# Designing a minibinder against an archaeal glutamine amidotransferase domain

The most distinctive residue at this site is a loop tyrosine that both helices of the binder reach. It belongs to a glutamine amidotransferase domain-containing protein from Archaea, and the binder is a 74-residue miniprotein. Every structure and binding outcome here is predicted, and none is measured.

Target sequence: MILIVSTCKDPLSEYEFVKPLERIVQKCCEEYTVVSYREIKEGVWDKIIITGTALKDFDYIKYIKNFLWLQESYIPVLGICAGSQIITKIFGGKLEDYLIIGRKKVEIMKENPLVPMEKIYSYFITSKVPRLNKRFEIIGKLNGIPVFFSVKYTRIYGVVFHPEVFNENLIINFVKRL

Starting binder: VTKAERKRELKKKLKPLEKENRALIRILDALSKKLKTASPKGKKRIKRKLRKALKEKIAVIRELNRIDEEIDAI

That tyrosine is the target's Tyr153. A second loop tyrosine, Tyr74, also meets both helices, and the target's Asp46, Lys152 and Arg155 form salt bridges with the binder. A script chooses the replacements, and each variant is built on the incumbent, the best design so far, and compared with it.

## The two loop tyrosines

The first variant combines L28V, K57L and D68V. The binder's Leu28 and Lys57 rest against the target's Tyr74, while its Asp68 pairs with the target's Lys152 and hydrogen-bonds to Tyr153. Set against the target, this variant shows a large predicted loss in affinity. The binder shifts, Leu57 disengages, and the valines only graze the target. Losing Asp68's polar bonds is a plausible cause, though the replacements cannot be separated.

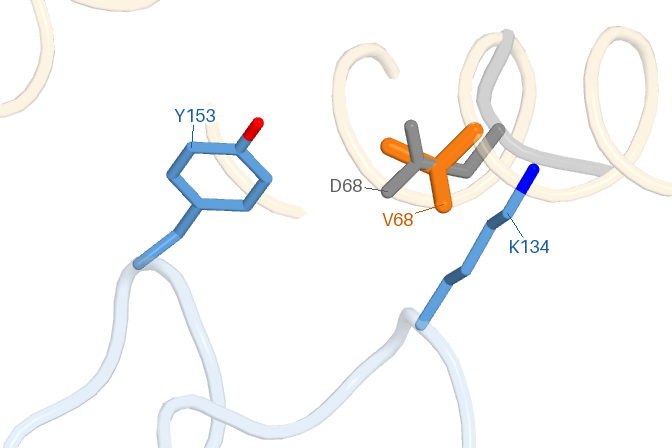
D68V near the target's Lys134 and Tyr153, with the old binder laid onto the new pose, the old side chain gray, the new one orange and target residues blue. These views use one predicted model apiece and draw its polar contacts as dashes; the description keeps to bonds found in a majority of the models.

## The polar edge of helix 1

Next come L28Y, K36I and L50M. The binder's Leu28 contacts the target's Tyr74, Leu50 brushes that ring, and Lys36 pairs with the target's Asp46. Carrying these, the binder forms a much weaker predicted interaction than the incumbent. Tyr28 still meets Tyr74 and Met50 reaches the target's Val44, but the salt bridge disappears, as does the hydrogen bond from the binder's Ser32 to Tyr74. Added nonpolar contact apparently cannot make up for those polar losses.

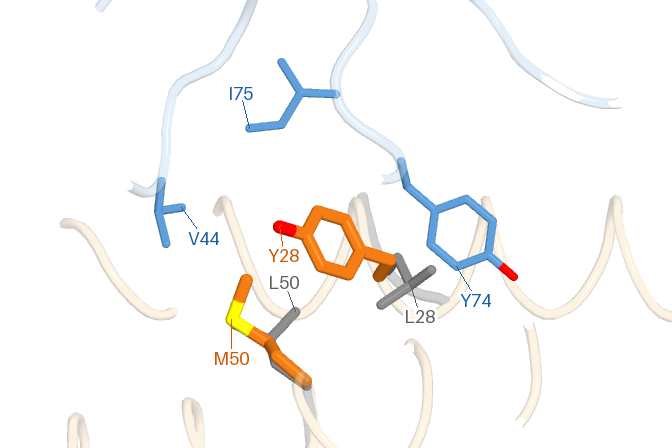
L28Y and L50M beside the target's Val44, Tyr74 and Ile75.

D29E and K36Y alter the binder's salt-bridge partners for the target's Arg155 and Asp46, respectively. Following these replacements, the binder is predicted to bind far more weakly. Glu29 keeps its bridge, whereas the uncharged Tyr36 leaves Asp46, and the binder's Leu54 comes off Tyr74. That points toward Lys36 as the costlier replacement, without proving it.

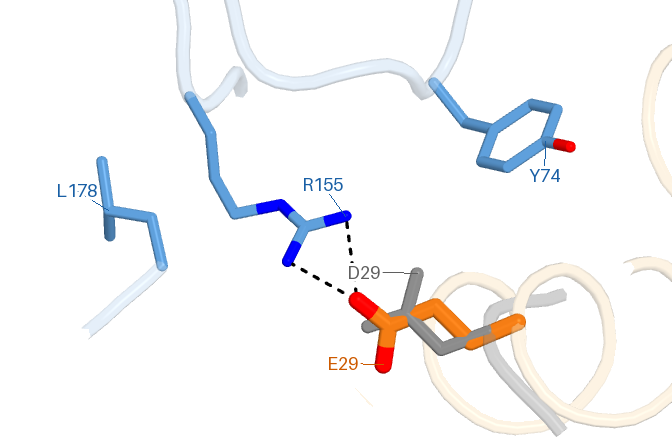
D29E with the target's Tyr74, Arg155 and Leu178.

D29I and S32R replace the aspartate paired with the target's Arg155 and the serine hydrogen-bonded to its Tyr74. The predicted outcome for target engagement is a large loss. The binder adopts a different pose, with Arg32 bridging to the target's Glu16 and Ile29 skimming its Leu55 and Lys56. Removing an acid and adding a base near Arg155 probably makes the original site unattractive.

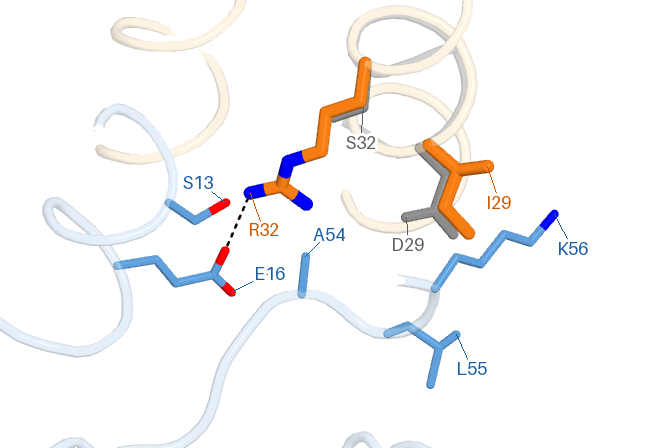
S32R and D29I near the target's Glu16, Ala54, Leu55 and Lys56, with the old binder laid onto the new pose.

## The face of helix 2

K57L, L64W and E69I change residues lying against the target's Tyr74, Tyr153 and Lys134, respectively. Modelled against the target, this variant loses a great deal of affinity. The binder slides, bringing Trp64 and, marginally, Leu57 to the target's Arg177, while Ile69 has no stable partner. Tryptophan may be too bulky for the leucine's place, but either other replacement could contribute.

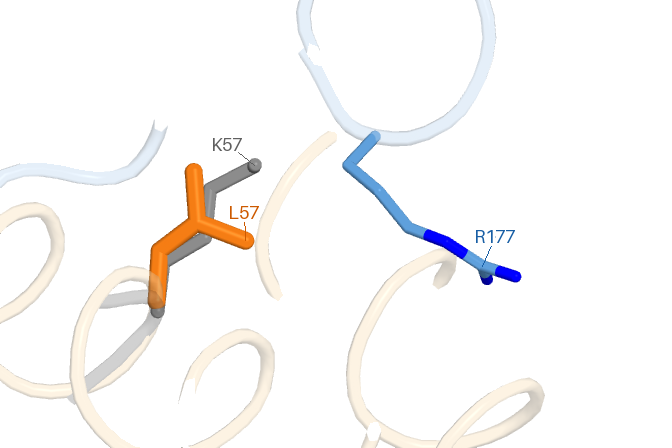
K57L near the target's Arg177, with the old binder laid onto the new pose.

In L64S, N65K and E69P, the first two original residues flank the target's Tyr153 and the third contacts its Lys134. With these, the computed interaction is much weaker than the incumbent's. No reliable placement emerges, so there are no new contacts to interpret. In general, proline disrupts helices, and serine offers an aromatic ring much less surface than leucine does.

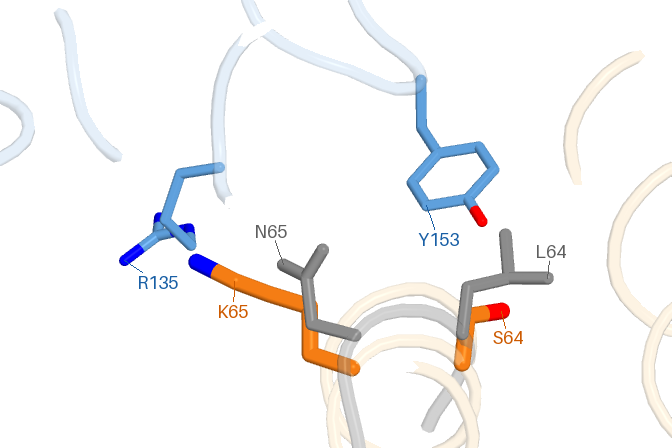
N65K and L64S near the target's Arg135 and Tyr153, with the variant laid onto the earlier design's pose.

## The flanks of the tyrosine loops

E18R and L28A change helix 1 residues that lean on the target's Tyr153 and Tyr74, respectively. Afterward, the binder is expected to bind about as strongly as before, and the starting design remains the incumbent. Arg18 only brushes Tyr153, but Ala28 still meets Tyr74, and the binder's Ser32 and Leu50 settle against that ring. Neighbors seem able to compensate for the smaller side chain.

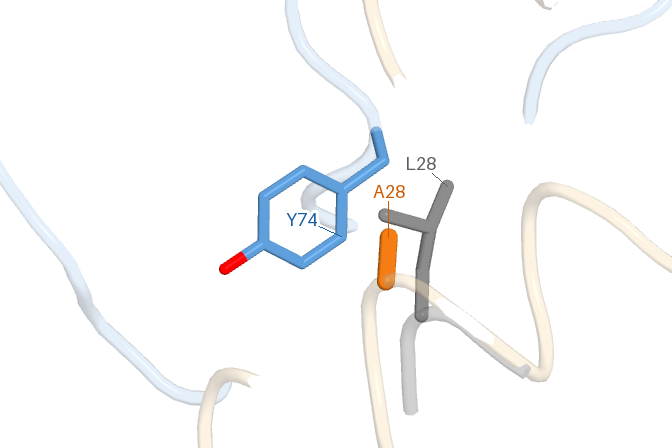
L28A beside the target's Tyr74.

K57A and E69I replace the lysine lying along the target's Tyr74 and the glutamate beside its Lys134. The computed result for engagement is a large loss. Neither new side chain holds a contact, although the rest of the interface persists. Lost cover on Tyr74, lost charge complementarity with Lys134, or both could be responsible.

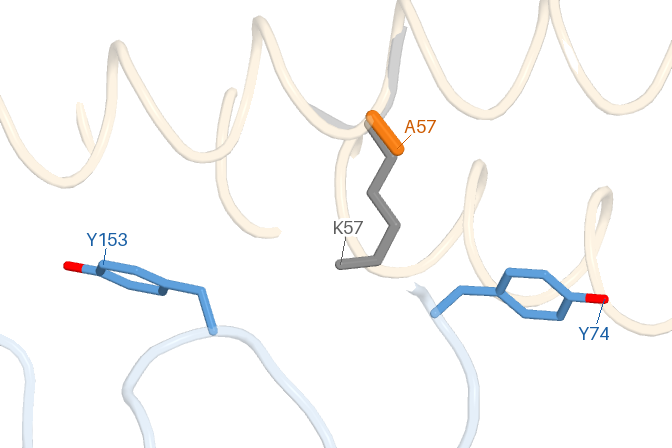
K57A with the target's Tyr74 and Tyr153.

I58T and N65W act where the binder meets the target's Glu72 and Tyr153, respectively. Assessed against the target, this variant shows a predicted gain in affinity and becomes the incumbent. Thr58 stays against Glu72, while Trp65 keeps Tyr153 and extends to the target's Phe91 and Arg135. A broad indole suits aromatic and arginine neighbors, making it the likelier contributor, though neither replacement is tested alone.

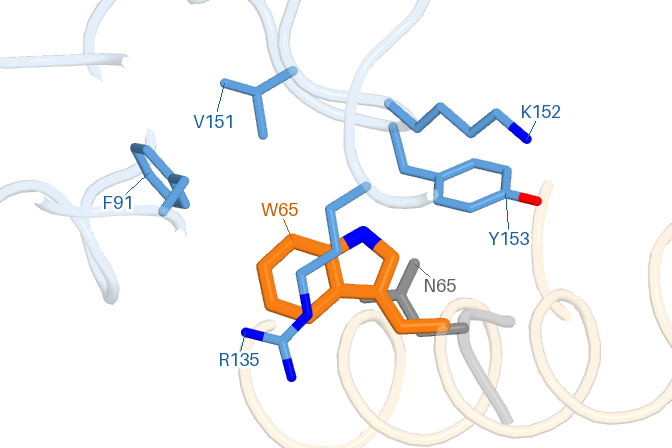
N65W among the target's Phe91, Arg135, Val151, Lys152 and Tyr153.

On that background come L14D and K57E. The binder's Leu14 skims the target's Tyr153, and its Lys57 lies along Tyr74. Carrying both, the binder forms a predicted interaction that roughly matches the incumbent's, so neither is kept. Asp14 and Glu57 make only glancing tyrosine contacts. Position 57 apparently needs no positive charge, at least with Thr58 and Trp65 present.

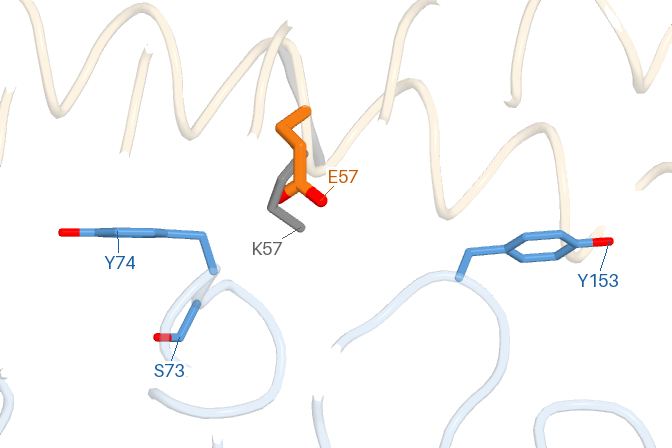
K57E near the target's Ser73, Tyr74 and Tyr153.

I25V trims a residue in light contact with the target's Tyr153 and Arg155, and R62A replaces an arginine now paired with its Glu72. Following these, modelled binding is about as strong as before, and the incumbent stays. Val25 grazes Arg155 and Ala62 has no partner. The lost bridge seems dispensable, perhaps because water competes well for those charges.

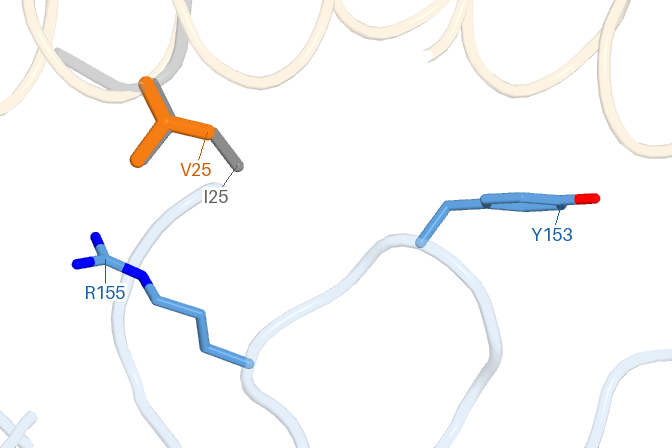
I25V near the target's Tyr153 and Arg155.

## Around the target's Tyr74 and Val44

E18T and S32Q replace the glutamate against the target's Tyr153 and the serine hydrogen-bonded to its Tyr74. The predicted outcome for engagement is essentially no change, and neither carries forward. Gln32 keeps the Tyr74 bond, touches the target's Val44, and hydrogen-bonds to its Asp46 and Trp45 backbone, while Thr18 hardly reaches Tyr153. The added bonds may merely repay the cost of desolvating and ordering glutamine, or offset a loss at position 18.

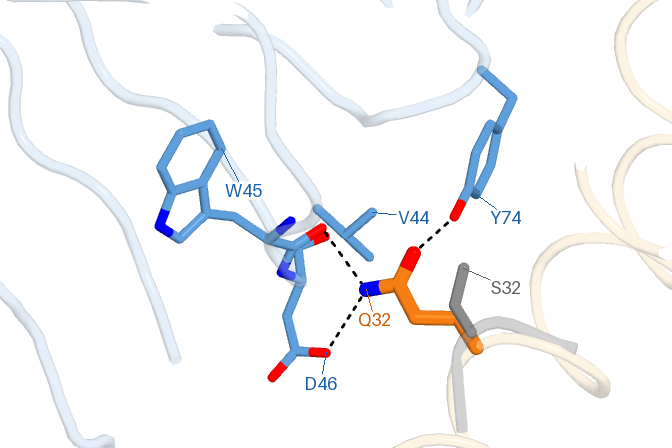
S32Q with the target's Val44, Trp45, Asp46 and Tyr74.

L28V and S32E change neighbors of the target's Tyr74, and the accompanying L35F changes a neighbor of its Val44. Set against the target, this variant has much lower predicted affinity. Val28 and Phe35 keep those partners, but Glu32 leaves Tyr74. Despite some new contacts elsewhere, the binder's Asp29 loses the target's Arg155, and its Glu18 and Asn21 lose Tyr153. Since the similarly sized glutamine is tolerated at 32, negative charge near the target's Asp46 is a reasonable suspect.

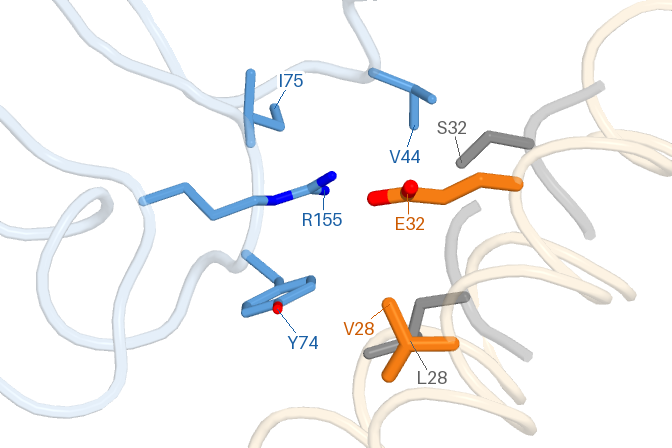
S32E and L28V near the target's Val44, Tyr74, Ile75 and Arg155.

L28A and K57V shorten binder side chains that both rest on the target's Tyr74. With them, the modelled interaction is about equal to the incumbent's, and they are not retained. Ala28 loses contact, as does the binder's Leu54, and Ser32 loses its hydrogen bond. However, Val57 holds the ring, joined by the binder's Ile61 and Thr58, the latter with a hydrogen bond. Tyr74 appears to accept alternative packing arrangements.

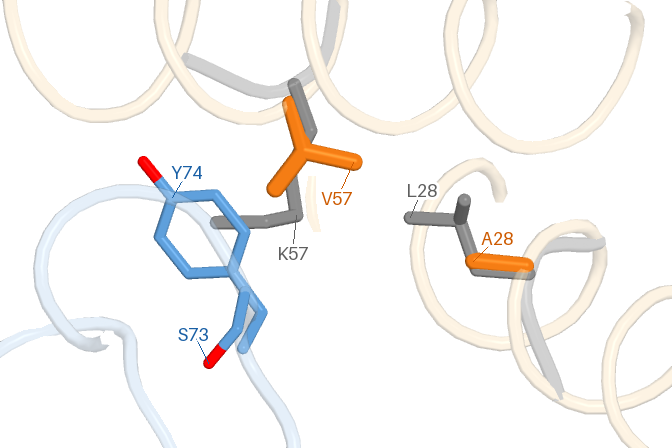
K57V and L28A beside the target's Ser73 and Tyr74.

L50M, I61V and E70Q come together. The binder's Leu50 contacts the target's Tyr74, its Ile61 contacts Tyr153, and its Glu70 has no lasting partner. Following these replacements, the binder is predicted to bind more strongly and becomes the incumbent. Met50 spans the target's Val44 and Tyr74, Val61 retains Tyr153, and Gln70 stays free. Flexible methionine may fit this nonpolar patch better, but it also appears in an earlier, much poorer variant and is never isolated.

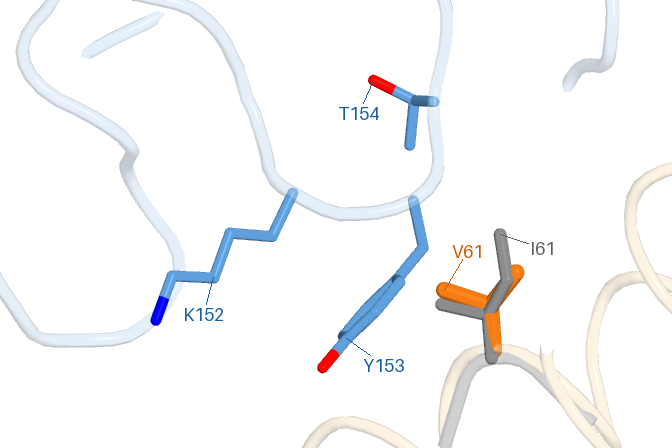
I61V beside the target's Lys152, Tyr153 and Thr154.

## The C-terminal half of helix 2

V61W, L64W and W65E all replace neighbors of the target's Tyr153. Trp65 also touches the target's Phe91 and Arg135 and now hydrogen-bonds to its Lys152 backbone. The computed outcome for engagement is a large loss. The binder cannot be placed with confidence, so explanations are tentative: the new tryptophans may crowd Tyr153, while glutamate lacks the indole's broad surface.

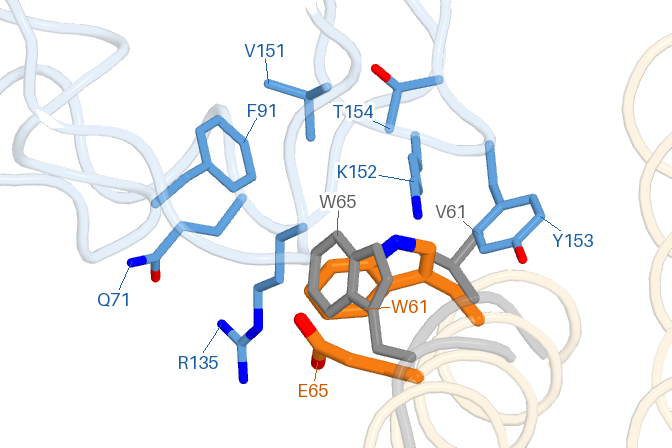
W65E and V61W near the target's Phe91, Arg135, Lys152 and Tyr153, with the variant laid onto the earlier design's pose.

L35F, V61S and W65T change the leucine on the target's Val44, the valine on its Tyr153, and the tryptophan reaching from Tyr153 to Phe91. Modelled against the target, this variant loses affinity. Phe35 keeps Val44, but Ser61 disengages, Thr65 only skims Tyr153, and the binder's Ser32 loses its bond to Tyr74. Small polar side chains probably leave the aromatic patch poorly covered.

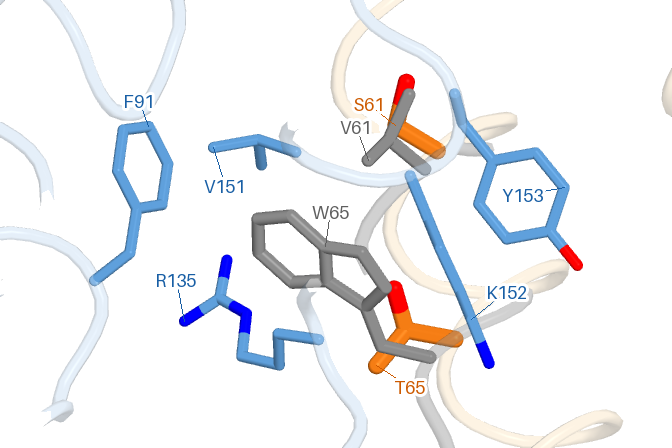
W65T and V61S with the target's Phe91, Arg135, Val151, Lys152 and Tyr153.

E56A replaces a glutamate without a stable target contact, and D72G an aspartate lying against the target's Lys134. Carrying these, the binder forms a predicted interaction comparable to the incumbent's, and neither is adopted. Ala56 remains free and Gly72 just brushes Lys134, suggesting that this peripheral contact contributes little.

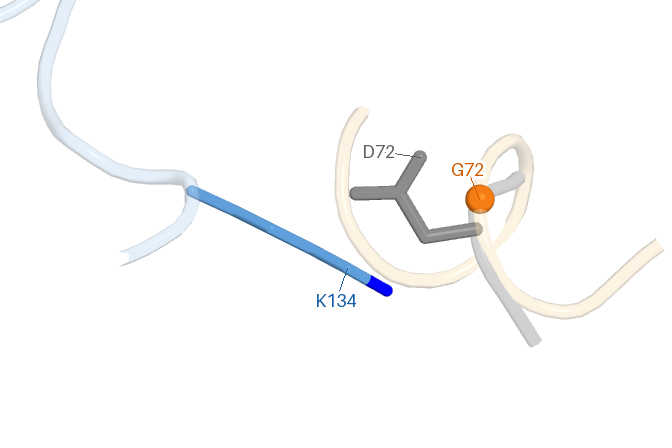
D72G near the target's Lys134.

## The whole interface

The overall best design carries L50M, I58T, I61V, N65W and E70Q. It is predicted to bind better than the start, with a confidently modelled interface.

Final binder: VTKAERKRELKKKLKPLEKENRALIRILDALSKKLKTASPKGKKRIKRKMRKALKEKTAVVRELWRIDEQIDAI

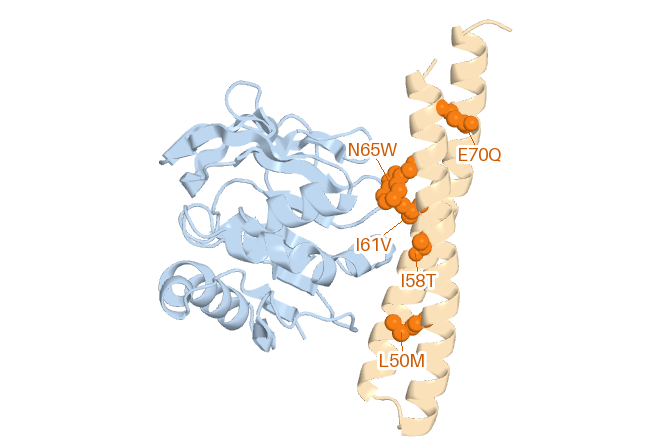
The final complex, with the target pale blue, the binder pale orange and side chains that differ from the start as orange spheres.

The predictions favor a binder that covers both target tyrosines. Around Tyr153, that means tryptophan at binder position 65, reaching the target's Phe91 and Arg135, with moderately sized aliphatic residues at 61 and 64. The binder's Asn21 bonds to the Tyr153 backbone, and its Asp68 engages both that tyrosine and the target's Lys152.

Around Tyr74, the favored binder has methionine at 50 and leucine at 35, both reaching the target's Val44, plus leucine at 54, threonine at 58 and a neutral hydrogen-bonding residue at 32. Alanine at 28 is tolerated, as are glutamate and valine at 57 once Thr58 and Trp65 are present. Binder positions 14, 18, 25, 56, 62 and 72 accept the replacements tried.

The predictions also favor keeping the binder's Asp29, Lys36 and Glu69 opposite the target's Arg155, Asp46 and Lys134. They disfavor charge at 32, bulky aromatics at 61 or 64, small polar residues at 61 and 65 together, and removal of the acids at 68 or 69. Because every variant combines replacements, each of these preferences remains an inference.